# Shaping a minibinder for a tropinone reductase homolog

The target is tropinone reductase homolog At5g06060-like, from Pentapetalae.

Target sequence: MAEAAAGGSRRAGRWSLKGATALVTGGTRGIGRAIVEELAEFGAAVHTCSRNESELGASLKEWEAKGFAVTGSVCDLSSREQRQDLIAKVSSVFNGKLNILINNAGTNVRKPTVEYSEEDYSKIMATNLESAYHLCQIAYPLLKASGSGSIVFISSVAGLLSLGTGSIYAATKGDPRKVL

Starting binder: SSFPKMRAEVRFDEEGYIVAAIEYYQEGDKEVPFPNQEIFRDDKGRIVAALVRWDGLRIIFLFLQ

All structures and effects on binding described here are computed, not measured.

## The binder's ends and strands

Problem: Binder Phe3 nestles among target Tyr133, Cys136, Gln137, Tyr140 and Ile151. With asparagine in place of Phe3, is predicted binding tighter, looser or the same?

Solution: Looser. The binder shifts, and asparagine holds no lasting contact. A small polar amide probably suits this largely nonpolar patch poorly.

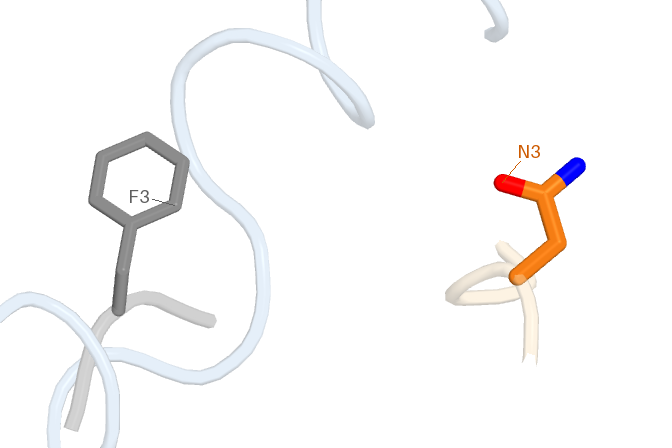
Asparagine (orange) in place of Phe3 (gray), with the old binder overlaid on the new pose and no target residue (blue elsewhere) near enough to draw. In every panel, a dashed line is a polar contact in that particular model; the text goes by what most predictions agree on, which may be fewer bonds.

Problem: Binder Val10 grazes target Val179, and binder Gln65 rests on target Val157. Classify proline in place of Val10 plus asparagine in place of Gln65: enhancing, neutral or detrimental to modelled affinity?

Solution: Detrimental. Both positions lose contact and the binder docks differently. Proline may disrupt the first strand, though neither swap is tested alone.

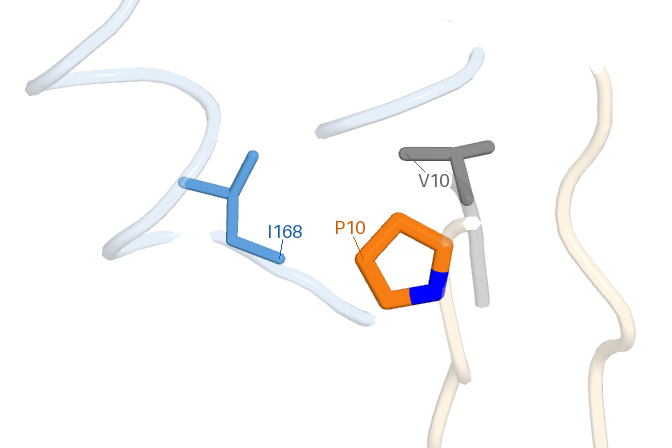
Proline in place of Val10, binders overlaid, near target Ile168.

Problem: In the sixth strand, binder Arg58 pairs its backbone with target Gly149 and Ile151 and touches Ser150. Asparagine in place of Arg58 would impair predicted recognition. True?

Solution: Not true; it stays about level, and the start remains the running best. The contacts survive a shift, probably because backbone pairing does not require arginine.

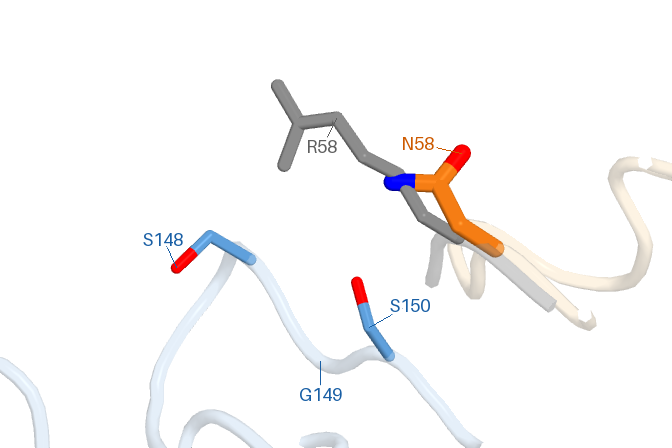
Asparagine in place of Arg58, beside target Ser148, Gly149 and Ser150.

Problem: In the first strand, binder Ala8 brushes target Ala171. Give a verdict on leucine in place of Ala8: tighter, looser or the same predicted binding?

Solution: Far tighter, making this design the running best. Leucine only grazes target Leu160, but the binder shifts: its Lys5 gains a backbone hydrogen bond to target Tyr133, and its Phe12 meets target Leu161. The benefit seems to come from this reseating.

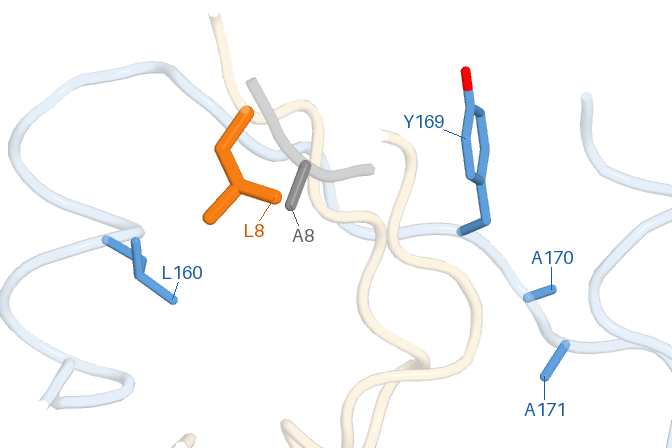
Leucine in place of Ala8, with target Leu160, Tyr169, Ala170 and Ala171.

## The loops around target Tyr140

Problem: Binder Phe3 occupies the Tyr140 patch, and binder Pro4 has a backbone hydrogen bond to target Tyr133. Is tryptophan in place of Phe3, with phenylalanine in place of Pro4, enhancing, neutral or detrimental to computed affinity?

Solution: Detrimental. Tryptophan trades target Tyr133, Cys136 and Ile151 for Ala171, Thr172 and Lys173, while binder Phe4 reaches target Pro176. The added bulk may displace the loop.

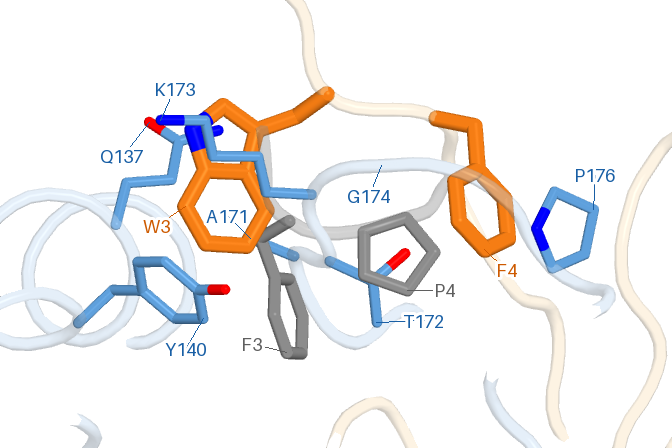
Tryptophan in place of Phe3 and phenylalanine in place of Pro4, binders overlaid, near target Tyr140, Thr172 and Pro176.

Problem: Binder Asp55 hydrogen-bonds to target Tyr140 and forms a salt bridge with target Lys144; binder Ile59 lies against target Phe153. Glutamine in place of Asp55 plus tryptophan in place of Ile59 would impair predicted recognition. True?

Solution: True, severely. Glutamine keeps the hydrogen bonds but loses the salt bridge, and tryptophan adds contact with target Ile151. Lost charge pairing, extra bulk or both could be responsible.

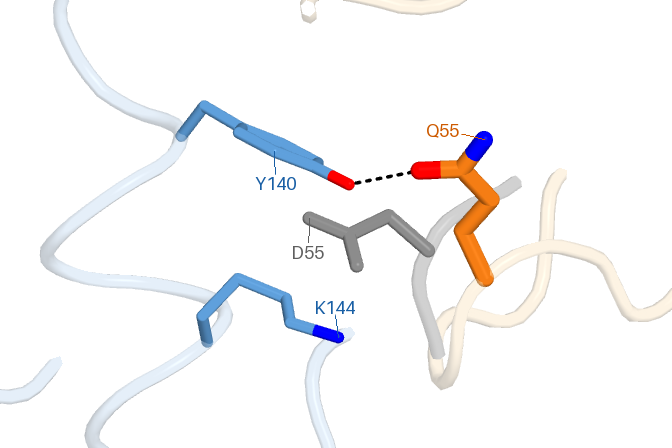
Glutamine in place of Asp55, with target Tyr140 and Lys144.

Problem: Binder Ser1 hydrogen-bonds to target Tyr140, which binder Phe3 also touches. With glutamine in place of Ser1 and leucine in place of Phe3, is modelled binding tighter, looser or the same?

Solution: Far looser. Glutamine loses the hydrogen bond, and leucine keeps target Cys136 and Ile151 but leaves both tyrosines. Either loss may matter.

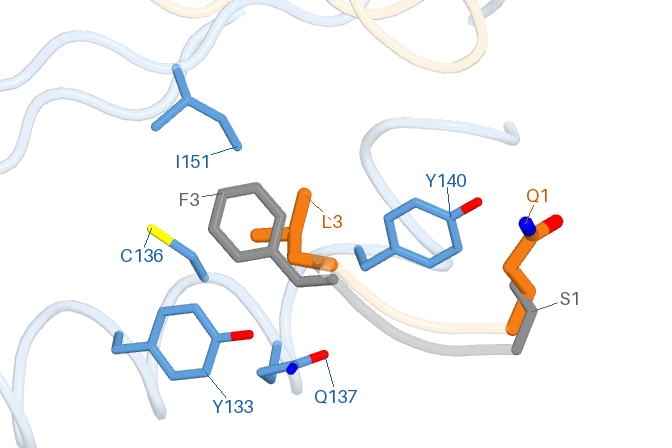
Glutamine in place of Ser1 and leucine in place of Phe3, binders overlaid, near target Tyr133, Tyr140 and Ile151.

## The first strand and the loop beyond

Problem: Binder Asp13, in a loop, lightly touches target Ile168. Classify phenylalanine in place of Asp13: enhancing, neutral or detrimental to predicted affinity?

Solution: Strongly detrimental. The ring finds no stable partner, and as the binder shifts, its Phe12 leaves target Val157. These contacts hardly explain so large a drop; perhaps aspartate supports the loop's shape.

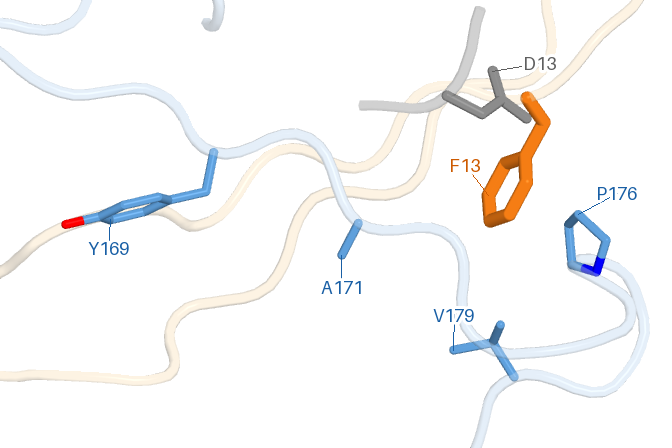
Phenylalanine in place of Asp13, with target Tyr169, Ala171, Pro176 and Val179.

Problem: Binder Phe12 lies against target Val157, Leu161 and Ile168, the last also brushed by binder Asp13. Tyrosine in place of both Phe12 and Asp13 would impair computed recognition. True?

Solution: True, greatly. The tyrosines meet target Leu180 and Pro176 instead, and binder Leu64 loses its backbone bond to target Val157. An aromatic ring at position 13 is again a suspect.

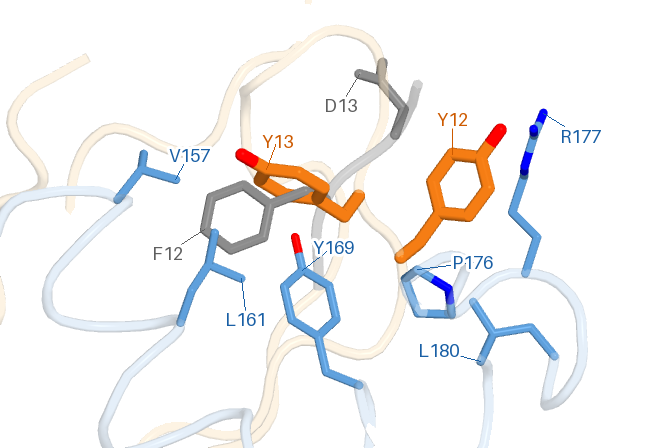
Tyrosines in place of Phe12 and Asp13, binders overlaid, with target Val157, Leu161, Pro176 and Leu180.

Problem: Binder Leu8 and Arg11 skim target Leu160 and Tyr169, respectively. Does tyrosine in place of Leu8, with isoleucine in place of Arg11, make predicted binding tighter, looser or the same?

Solution: Far looser. The binder adopts a different pose, with neither new residue engaged. Tyrosine may not fit where leucine does, but the swaps cannot be separated.

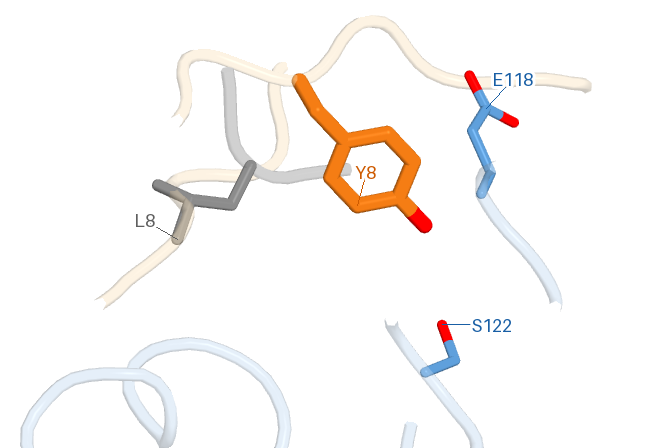
Tyrosine in place of Leu8, binders overlaid, near target Glu118 and Ser122.

## The N-terminal loop and second strand

Problem: Binder Ser2 grazes target Tyr140. Is glutamate in place of Ser2 enhancing, neutral or detrimental to modelled affinity?

Solution: Roughly neutral, and the swap is not kept. Glutamate also just grazes Tyr140, suggesting a peripheral position.

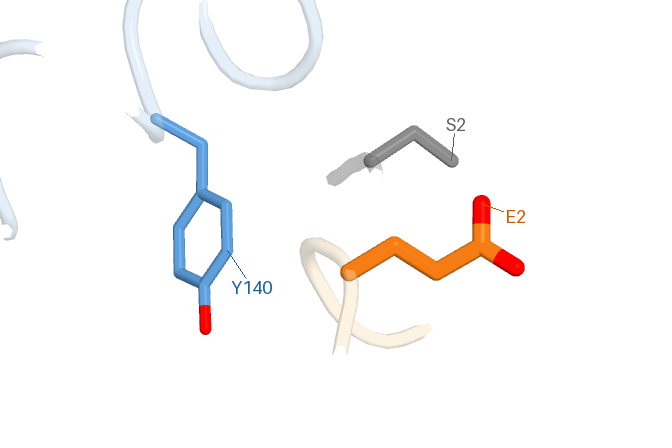
Glutamate in place of Ser2, beside target Tyr140.

Problem: Binder Ile22 and Glu23, in the second strand, make no lasting target contact. Arginine in place of Ile22 plus valine in place of Glu23 would impair predicted recognition. True?

Solution: Not true; it improves, and both swaps join Leu8 in the running best. Neither engages the target, but binder Phe3, Arg7 and Leu8 gain contact with target Phe153, Ala170 and Tyr169, respectively, while the sixth strand loses some packing. The effect looks indirect, perhaps reflecting valine's preference for strands.

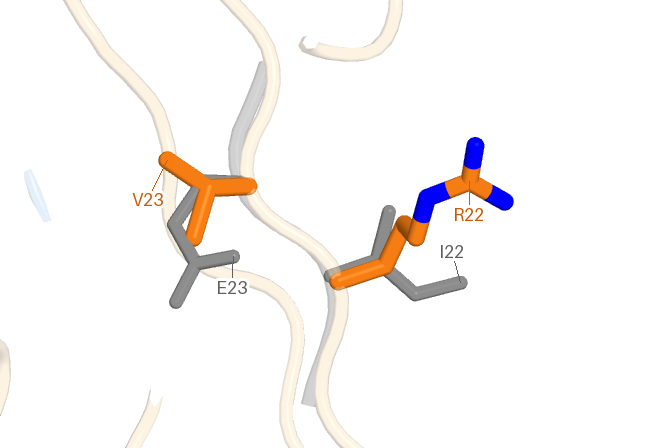
Arginine in place of Ile22 and valine in place of Glu23, binders overlaid, with no target residue near enough to draw.

Problem: Binder Phe3 now touches target Phe153 as well as its original patch. Give a verdict on histidine in place of Phe3: tighter, looser or the same computed binding?

Solution: Far looser. Histidine merely brushes target Gln137, and binder Lys5, Met6 and Arg7 lose contacts too. A polar ring appears to be a poor substitute for a hydrophobic one here.

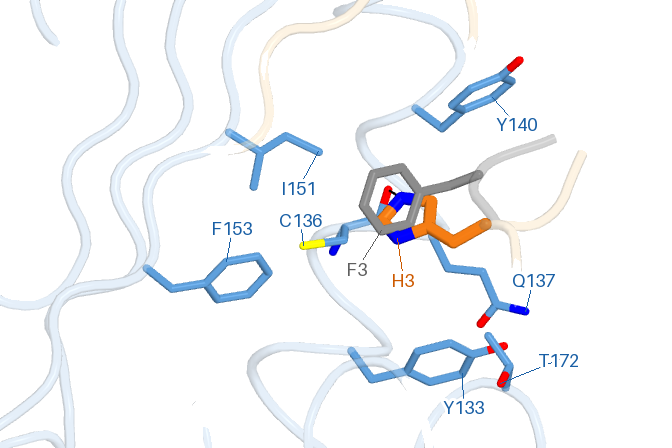
Histidine in place of Phe3, among target Tyr133, Gln137, Tyr140 and Phe153.

## The strands that pair with the target

Problem: Binder Arg11 touches target Gly174, and binder Phe12 covers target Val157 and Leu161. Classify histidine in place of Arg11 plus tyrosine in place of Phe12: enhancing, neutral or detrimental to predicted affinity?

Solution: About neutral; neither is kept. Histidine loses contact, but tyrosine preserves the ring's packing. This points to position 13 as the likelier trouble in the double-tyrosine design.

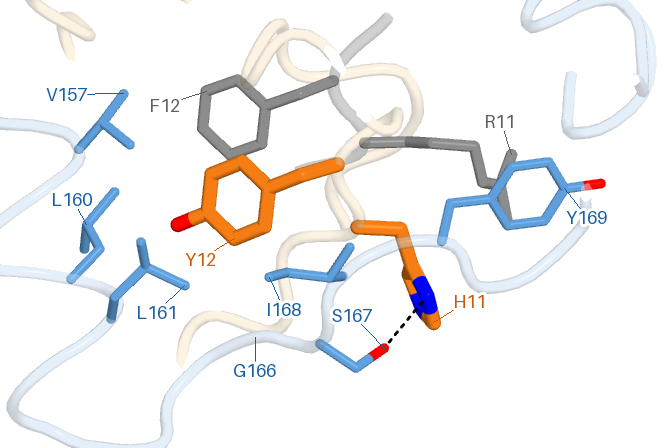
Histidine in place of Arg11 and tyrosine in place of Phe12, near target Val157, Leu161 and Ile168.

Problem: Binder Ile60 pairs its backbone with target Ile151 and Phe153 and leans on Val152. Proline in place of Ile60 would impair modelled recognition. True?

Solution: True. The bond to target Ile151 disappears and the binder shifts. Proline has no backbone NH to donate, which probably frays the pairing.

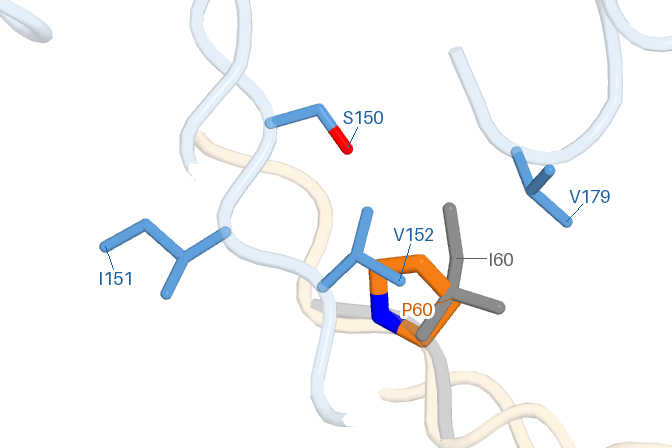
Proline in place of Ile60, binders overlaid, with target Ser150, Ile151, Val152 and Val179.

Problem: Binder Phe3 fills the target's Tyr140 patch, and binder Ile60 rests on target Val152. With isoleucine in place of Phe3 and phenylalanine in place of Ile60, is predicted binding tighter, looser or the same?

Solution: About the same, so the running best stands. Isoleucine contacts target Cys136, Tyr140 and Ile151 and makes a backbone hydrogen bond to Tyr133, while phenylalanine preserves the strand pairing. Position 3 may not need a ring, although one swap could offset the other.

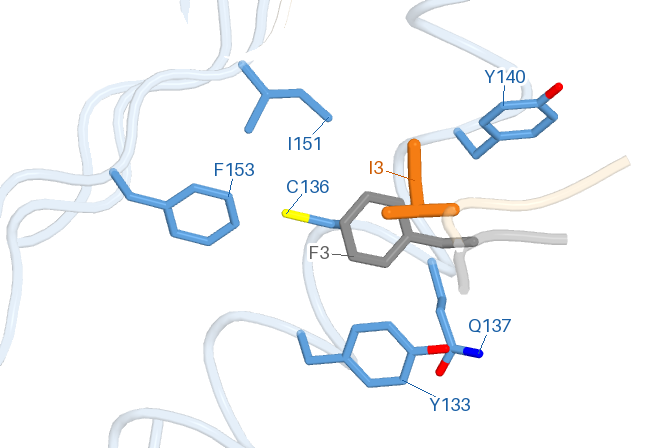
Isoleucine in place of Phe3, among target Tyr133, Cys136, Tyr140 and Ile151.

Problem: Binder Glu9 skims target Ala170. Is isoleucine in place of Glu9 enhancing, neutral or detrimental to computed affinity?

Solution: Roughly neutral, and it is not kept. Isoleucine settles against target Ile168 and binder Phe12 reaches target Leu160, but binder Arg7 leaves target Ala170. The gains and loss may cancel.

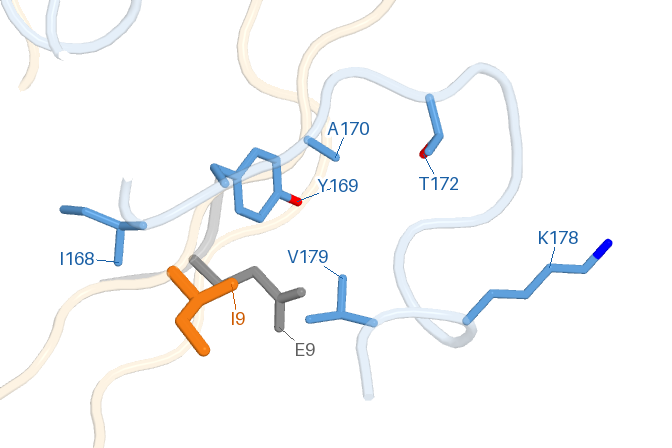
Isoleucine in place of Glu9, near target Ile168, Tyr169 and Ala170.

## The whole interface

The best design has leucine in place of Ala8, arginine in place of Ile22 and valine in place of Glu23. It is predicted to bind far better than the start, with a confidently modelled interface.

Final binder: SSFPKMRLEVRFDEEGYIVAARVYYQEGDKEVPFPNQEIFRDDKGRIVAALVRWDGLRIIFLFLQ

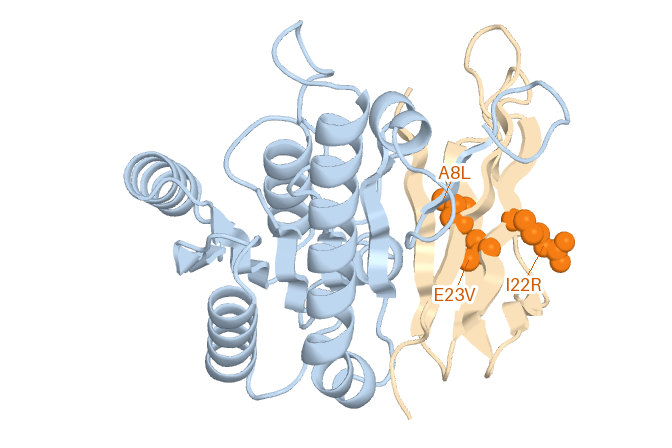
The final complex, with the target pale blue, the binder pale orange and side chains changed from the start as orange spheres.

The predictions favor a binder that pairs backbones along two stretches: its residues 58 to 64 with target Gly149 to Val157, and its Leu8 and Val10 with target Ile168 to Thr172. Positions 58 and 60 accept some side-chain variation while that pairing survives.

They also favor a well-fitting hydrophobic residue at binder position 3, with phenylalanine best supported, leucine at 8, and an aromatic ring at 12 against target Val157 and Leu161. Binder Asp55 seems worth keeping opposite target Lys144, and binder Arg22 and Val23 help as a pair from outside the interface.

The models argue against proline in the pairing strands, polar residues at position 3 and aromatic rings at position 13.